# Reshaping an antibody interface on an ArsR family regulator

The surface covered by this antibody Fv lay mostly on helices of an ArsR family transcriptional regulator from Gammaproteobacteria. It ran from an acidic stretch, through a short loop, onto a helix rich in basic and polar side chains.

Target sequence: MMSPTEFFKTLSDATRLRCLFLLSQCKSLCVCDFMEILDAPQSRISRHFKYLRDAGLVTDERKDQWVHYRINPELAPQWRDMLKQNMNHIRGQQPFVDDLARLKVYLERGCC

Starting Fv: VH: QVQLQESGPGLVKPSETLSLTCTVSGFSVSNYSLHWVRQAPGKGLEWLGVIHVSGRTIYNTPFTSRLTISVDTSKNQFSLKLSSVTAADTAVYYCARETSEGLPHWGQGTLVTVSS VL: EIVLTQSPDFQSVTPKEKVTITCRASQSVGDFLHWYQQKPDQSPKLLIKHADELISGIPSRFSGSGSGTDFTLTINSLEAEDAATYYCQQDLEYPFTFGQGTKLEIK

This is the structural model for those sequences.
Amino acid sequence: MMSPTEFFKTLSDATRLRCLFLLSQCKSLCVCDFMEILDAPQSRISRHFKYLRDAGLVTDERKDQWVHYRINPELAPQWRDMLKQNMNHIRGQQPFVDDLARLKVYLERGCC
Amino acid sequence: QVQLQESGPGLVKPSETLSLTCTVSGFSVSNYSLHWVRQAPGKGLEWLGVIHVSGRTIYNTPFTSRLTISVDTSKNQFSLKLSSVTAADTAVYYCARETSEGLPHWGQGTLVTVSS
Amino acid sequence: EIVLTQSPDFQSVTPKEKVTITCRASQSVGDFLHWYQQKPDQSPKLLIKHADELISGIPSRFSGSGSGTDFTLTINSLEAEDAATYYCQQDLEYPFTFGQGTKLEIK
């Protein structure tokens, strides 16, 4: 279980915050979805998900040829509620407005 | 065991198209972002471009009009085409695989000389 | 694009001495900075990932430090086999970029 300091430190990175935001809007997403929506290299996405996984915020599983990520379903309720409220607060700000718009288009295509 | 191997003509005439193939084993080309890097004799490393796992390509600015990177999943290969070559394109060409740790896996390189 | 500038371009060194190579990024790359060794007629070999994490199998005389814009590769007691060209490289964003290289020769 993570300490409060580790929780906030993990969220303090722009890329990790955007990844968590996208996962708060979906049940799960694959690495290629993040690469496309965030316009970021695979190595950058993979590195940040290592940090998120080590902190206990996300879990992964391999489905077919792709790794899929989701918010950790065993995350303590108080941490999950805090995360949800923070994501609701920021959703009206850039880059999250654009990220959400791109996610909606991406999900309609059934990509990944 | 992860391996990458470049192949193609060692000599290309000016104004023609340089064409190289990277054959890989130990992984599928469809699962990783794959890169081309070159090195002119006596010079440093120059990144040419990448084909994303999504199929999108990104090319270094000087090469955007001349470079094509593509994937052939049935042969587990990816390729480079560089059009309108000059002597300045003489270099050792490397293919490389991206992971979460940057570019840890490289082919052994192939020299391409542009000469009439 | 992120420009990486190495110093020095060339260094002739005596075995067993300490060697320091620097890499400066034109903007912060965090810890997305890696070091490669390239010996003549060979492909680049990854030495250090993420600024300071030594790759398995690389001798402990190699170390890296730094974050953000200023990075250092150190060879603590130079061996003859360390004669090579060394490159820093960033993978924070495309295009990936390399430093211009630092060539080490044995005196």

Numbering is sequential along each chain. Antibody residues are labeled heavy or light, and all others belong to the target. The heavy chain faced M35, E36, D39 and Q42, while the light chain covered P41, R44, R47 and Y51.

All structures and binding outcomes described here were computed predictions, not experimental measurements. Each mutant was built on and compared with the parent sequence, the best design up to that point.

## 1. Heavy R56Y

Heavy R56, in CDR-H2, formed a salt bridge with D39. The mutant ranked far lower and was dropped. No reliable pose emerged, but a bulky, uncharged ring may suit this acidic patch poorly.

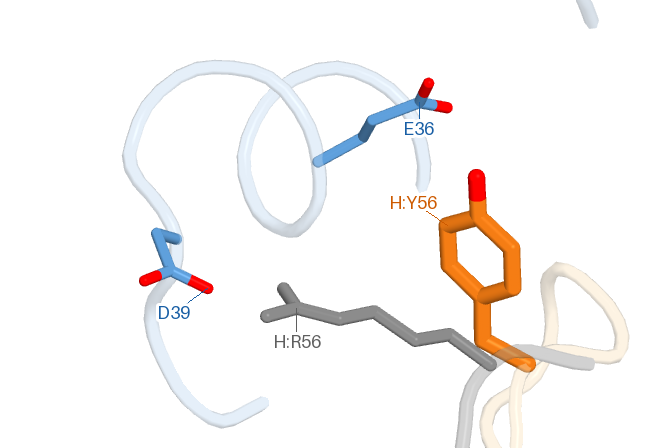
Heavy R56Y near E36 and D39, with the old side chain gray, the new one orange and target residues blue. Only one of the repeated predictions is pictured each time, with dashes for its possible hydrogen bonds; a bond that most other predictions lack is treated as absent in the text.

## 2. Light D91E + light L92E

In CDR-L3, light D91 hydrogen-bonded to S43, while light L92 lay against R44 and bonded to it through its own backbone. The pair was predicted to improve binding and entered the parent sequence. Both hydrogen bonds survived, and heavy H52 gained one to E36. Extra negative charge near the basic helix may have helped, although no new salt bridge appeared there.

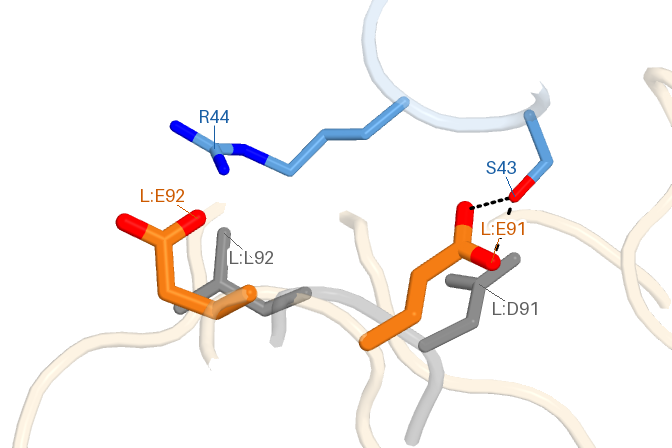
Light D91E + light L92E beside target S43 and R44.

## 3. Light D31E + light E91D

Light D31, in CDR-L1, paired with R47 and hydrogen-bonded to Y51, while light E91 bonded to S43. The ranking hardly moved, so the parent sequence stayed. Both acids kept their partners. Gains such as light E31 resting against Y51 may have been offset by the lost bond between heavy H52 and E36.

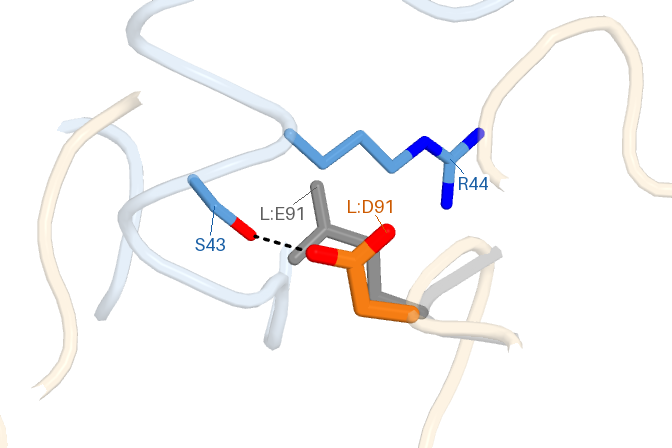
Light E91D beside target S43 and R44.

## 4. Heavy R56H + light E53Q

Heavy R56 now made salt bridges to E36 and D39, and light E53, in CDR-L2, made one to R47. This mutant ranked about level and was not kept. Histidine still touched E36 and hydrogen-bonded to D39, while glutamine only grazed R47. These salt bridges seemed dispensable here, perhaps because histidine preserved a polar link.

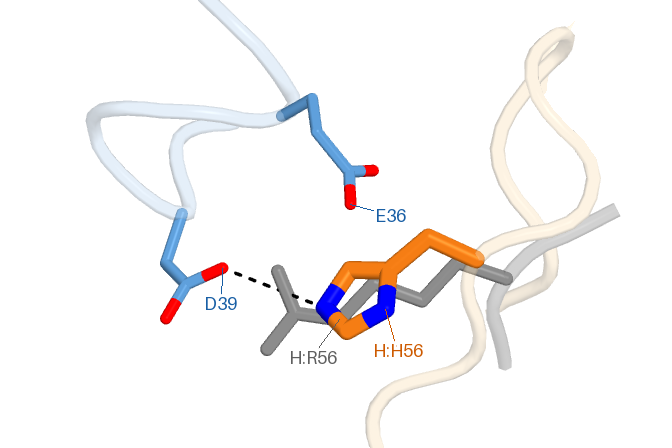
Heavy R56H near target E36 and D39.

## 5. Heavy N31D + light D31E

Heavy N31, in CDR-H1, hydrogen-bonded to Q65, and light D31 engaged R47 and Y51. The calculation favored the pair, and both swaps were carried forward. Heavy D31 only brushed Q65 and W66, while light E31 kept its bonds and settled against Y51. The longer acid may fit better, though it had brought no net gain in mutant 3 and neither swap was isolated here.

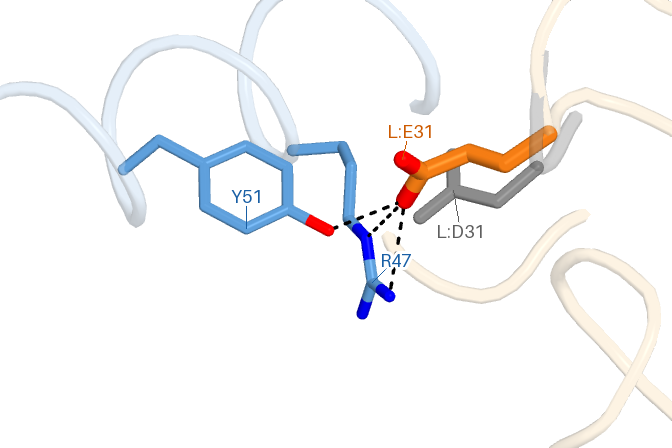
Light D31E with target R47 and Y51.

## 6. Heavy S33I + heavy E98Q + light F32L

Heavy S33 skimmed M35 and Q42. Heavy E98, in CDR-H3, hydrogen-bonded to the backbone of Q42 and S43 and to the S43 side chain, and light F32 lay across R44, R47 and H48. The mutant ranked worse and was set aside. Isoleucine met M35 and W66, but glutamine lost the hydrogen bonds, leucine traded H48 for S43, and light E53 let go of R47. The losses probably outweighed the new contacts.

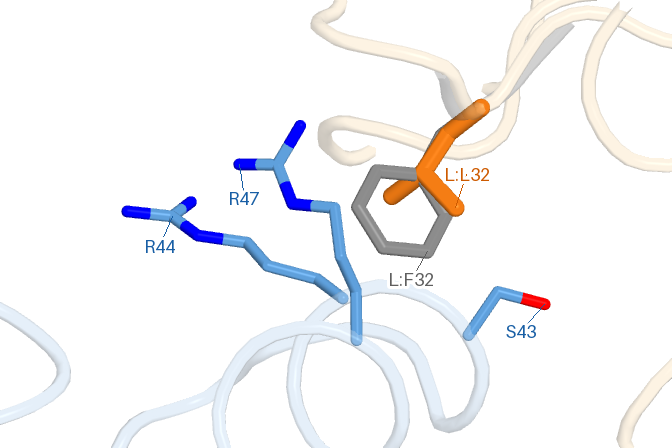
Light F32L near target S43, R44 and R47, with the old binder laid onto the new pose.

## 7. Heavy E98N

This swap changed only the glutamate that held Q42 and S43. It was predicted to impair binding severely and was discarded. The Fv could not be placed with confidence. Shorter and neutral, asparagine probably lacked the reach and charge to hold the backbone where the target helix begins.

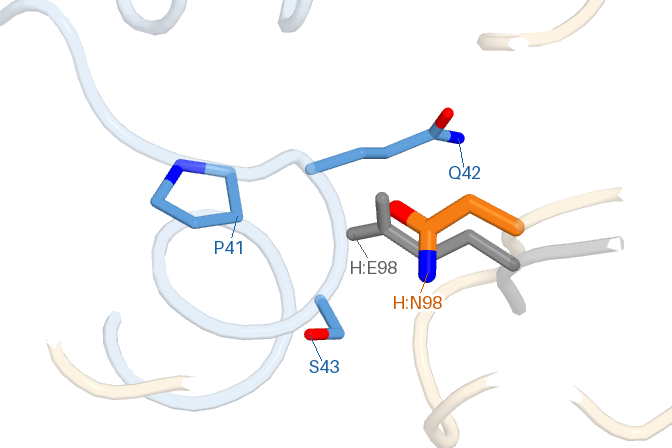
Heavy E98N near target P41, Q42 and S43.

## 8. Heavy E101S + light F32D + light H50D

Heavy E101 scarcely reached S43, light F32 covered R44, R47 and H48, and light H50 hydrogen-bonded to R47 and leaned on it. The trio ranked far worse and was rejected. With no dependable pose, the cause was uncertain, but small acids may be poor substitutes for rings that support arginine side chains.

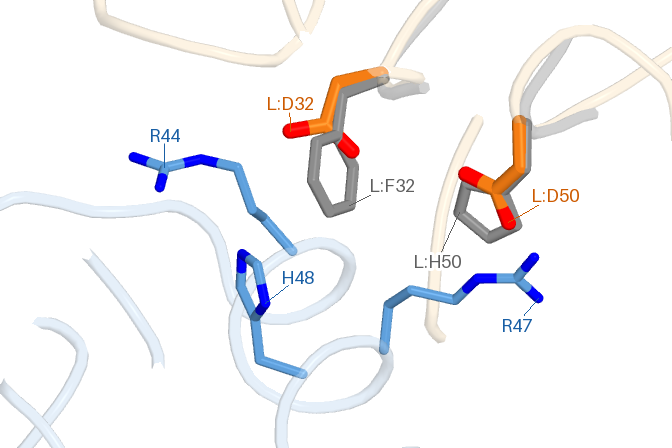
Light F32D + light H50D near target R44, R47 and H48, with the mutant laid onto the earlier pose.

## 9. Heavy Y32S + heavy S54Q + light F32Y

Heavy Y32 grazed Q42, heavy S54 hydrogen-bonded to E36, and light F32 rested on the basic helix. Disfavored by the calculation, the mutant was not adopted. Glutamine reached C32 and Y106, and tyrosine added a bond to H48. However, heavy positions 52, 54 and 56 all lost bonds to E36, a plausible cost.

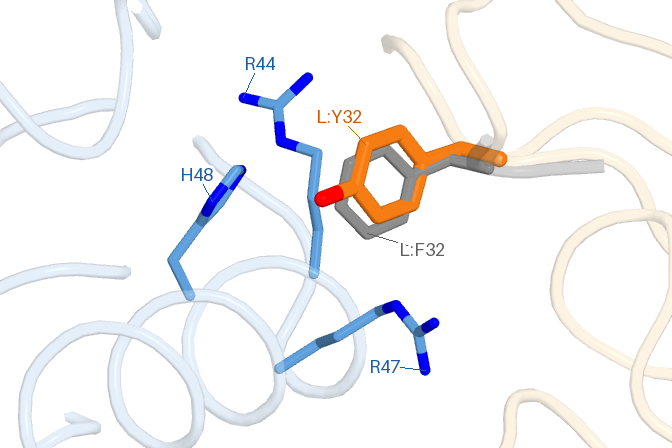
Light F32Y against target R44, R47 and H48.

## 10. Heavy H52K

Heavy H52, in CDR-H2, touched M35 and hydrogen-bonded to E36. The lysine mutant ranked higher and became the parent sequence. Heavy K52 bonded to the A40 backbone, and light H50 gained a bond to the S43 backbone as heavy E98 lost its bonds to that residue. A flexible, positive side chain likely suited the loop beside the acidic patch.

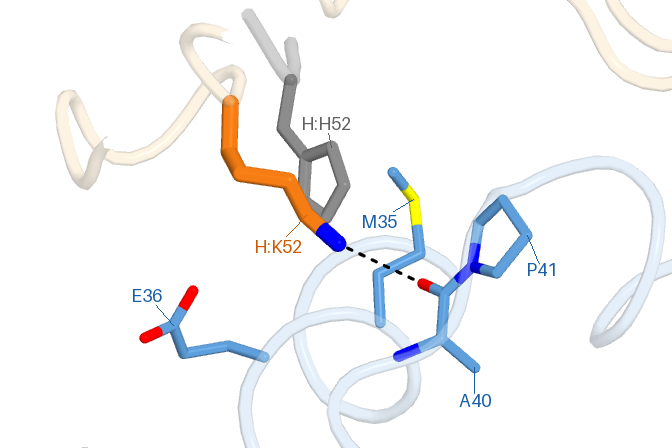
Heavy H52K among target M35, E36, A40 and P41.

## 11. Heavy T99H + light E91W

Heavy T99 had only faint contact with Q42 and S43, whereas light E91 touched P41 and hydrogen-bonded to S43 and R44. Expected to be a much weaker binder, this mutant was dropped. It gave no trustworthy pose. Either larger ring could have crowded the center of the interface.

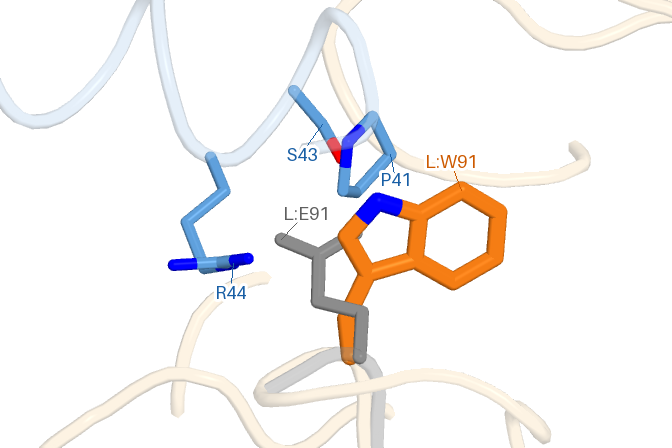
Light E91W near target P41, S43 and R44, with the mutant laid onto the earlier pose.

## 12. Heavy S33Y + heavy I58K + light E91D

Heavy S33 and heavy I58 hardly reached M35 and D39, respectively, while light E91 contacted P41, S43 and R44. The combination ranked better, and all three swaps were kept. Tyrosine lay against M35 and bonded to E36, and aspartate retained the S43 bond. Heavy K58 and heavy K52 both formed salt bridges with D39, replacing heavy R56 there. Fuller packing and charge pairing may both have contributed.

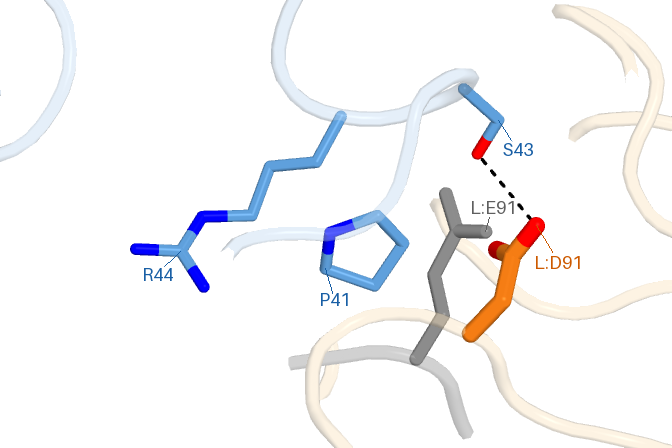
Light E91D beside target P41, S43 and R44.

## 13. Heavy Y32S + heavy T99S + light E31W

Heavy Y32 had no lasting contact, heavy T99 skimmed Q42 and S43, and light E31 held R47 and Y51. The calculation strongly disfavored the mutant, leaving the parent sequence in place. The serines made only marginal contacts, and tryptophan merely brushed R47. Losing the glutamate's salt bridge and hydrogen bond was the likeliest cause.

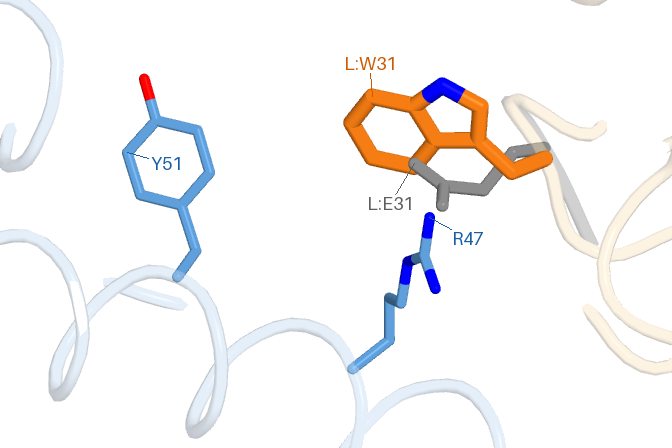
Light E31W near target R47 and Y51.

## 14. Heavy D31N

Heavy D31 rested against Q65. Restoring asparagine left the ranking essentially unchanged, so aspartate stayed. The amide added a hydrogen bond to Q65, while light Y94 lost contact with D39. Charge at this position seemed to matter little.

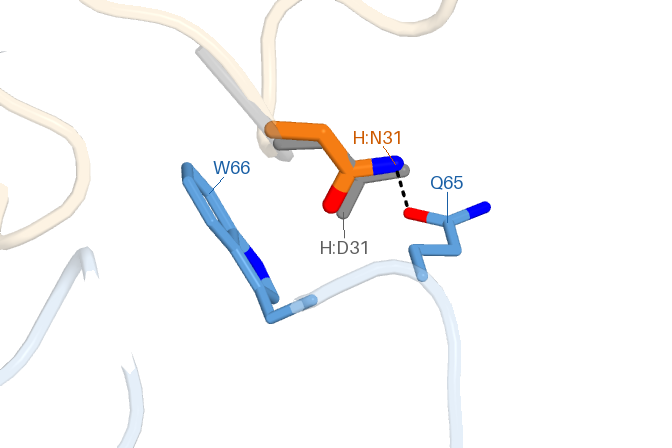
Heavy D31N beside target Q65 and W66.

## 15. Heavy D31S + light F32Y

Heavy D31 touched Q65, and light F32 spanned S43, R44 and R47. The pair ranked much lower and was abandoned. Serine hydrogen-bonded to Q65 and tyrosine to H48, but close packing with Q65 and S43 was lost. These modest changes did not explain so large a drop.

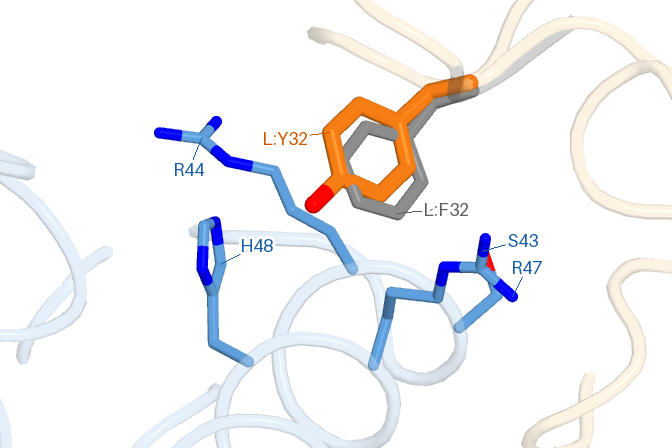
Light F32Y with target S43, R44, R47 and H48.

## 16. Light G30E + light E92L

Light G30 made no stable contact, while light E92 lay against R44 and bonded to it through its own backbone. This mutant was expected to be a stronger binder and became the parent sequence. Leucine preserved both R44 contacts, and light E30 hydrogen-bonded to H48. That bond may have outweighed repulsion from nearby D13, though neither swap was tested alone.

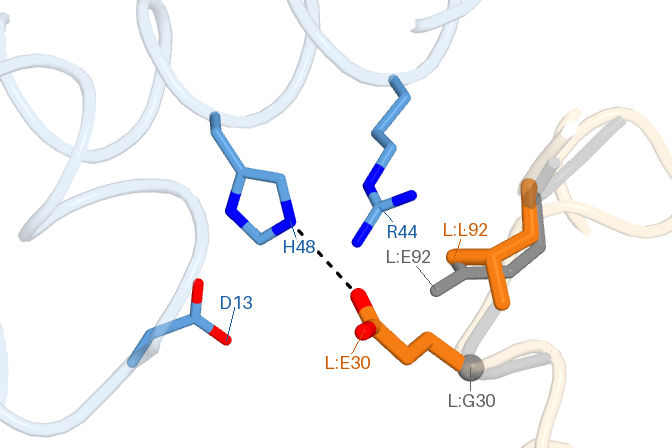
Light G30E + light E92L near target D13, R44 and H48.

## 17. Heavy D31T + light F32Y

Heavy D31 now hydrogen-bonded to Q65, and light F32 contacted S43, R44, R47 and H48. The swaps were predicted to impair binding and were not retained. Threonine shifted to W66, while tyrosine bonded to H48 and light E30 lost its own bond there. That exchange was at most a partial explanation, since mutants with this tyrosine had also ranked lower before light E30 was present.

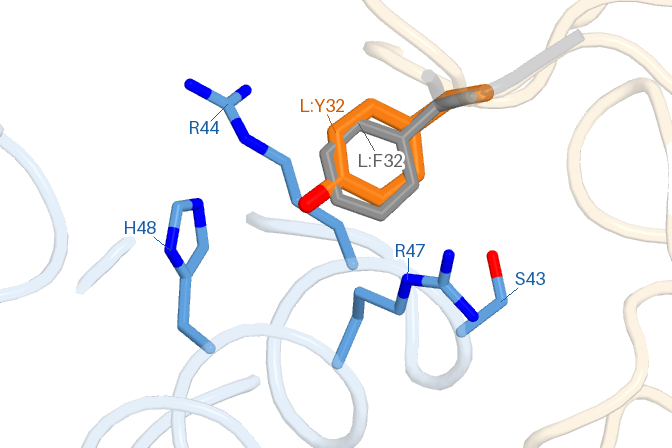
Light F32Y beside target S43, R44, R47 and H48.

## 18. Heavy R56Y + light F32D + light E93M

Heavy R56 paired with E36, light F32 covered the basic helix, and light E93 grazed P41 and R44. The mutant ranked far worse and was rejected. Aspartate formed salt bridges with R44 and R47, tyrosine met M35, and methionine brushed P41. The pose shifted, however, and heavy K52 and heavy S54 lost their bonds to D39 and E36. The new charge pairs apparently could not compensate.

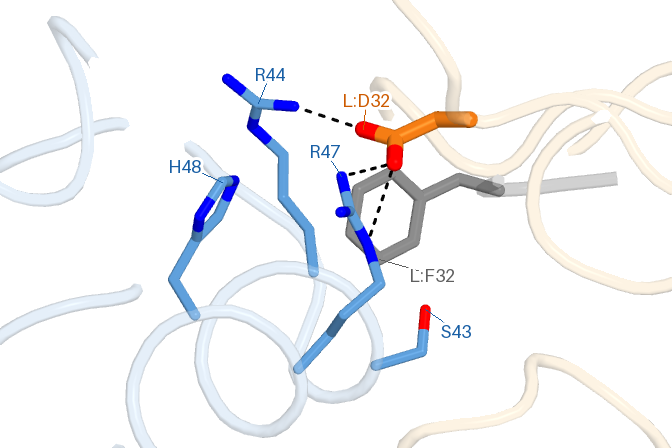
Light F32D with target S43, R44, R47 and H48.

## The best design and what the target wants

Mutant 16 was the overall best, ranking far higher than the start with a confidently predicted interface. It carried heavy N31D + S33Y + H52K + I58K and light G30E + D31E. Light positions 91 and 92 had returned to their starting residues.

Final Fv: VH: QVQLQESGPGLVKPSETLSLTCTVSGFSVSDYYLHWVRQAPGKGLEWLGVIKVSGRTKYNTPFTSRLTISVDTSKNQFSLKLSSVTAADTAVYYCARETSEGLPHWGQGTLVTVSS VL: EIVLTQSPDFQSVTPKEKVTITCRASQSVEEFLHWYQQKPDQSPKLLIKHADELISGIPSRFSGSGSGTDFTLTINSLEAEDAATYYCQQDLEYPFTFGQGTKLEIK

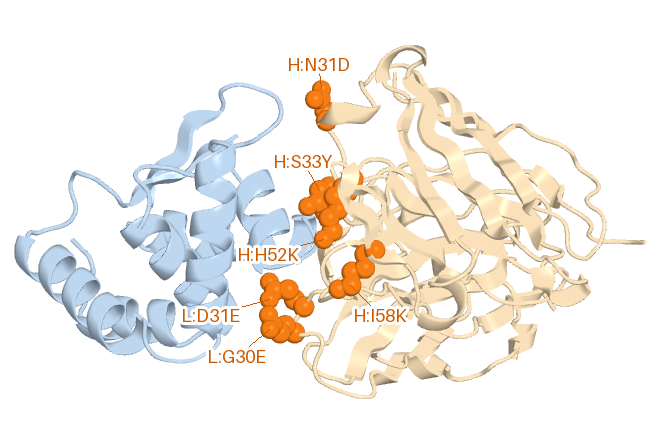
The final complex, with the target pale blue, the binder pale orange and side chains that differ from the start as orange spheres.

At the acidic patch, the predictions favored positive and polar side chains: heavy K52 and heavy K58 at D39, and heavy R56 and heavy S54 at E36, with the ring of heavy Y33 against M35. In the center, they favored a long acid at heavy 98 for the Q42 backbone and either acid at light 91 for S43, while light Y94 and light F96 covered P41.

Along the basic helix, the preferred arrangement was acids around a plain aromatic ring. Light E30 met H48, light E31 held R47 and Y51, light H50 and light E53 supported R47, and light F32 lay across the helix.

The calculations argued against tyrosine at heavy 56 and amides at heavy 98. They also disfavored tryptophan at light 31 or 91 and every replacement tried for light F32, although those swaps always came with others. A new hydrogen bond or salt bridge was not enough on its own to predict stronger binding.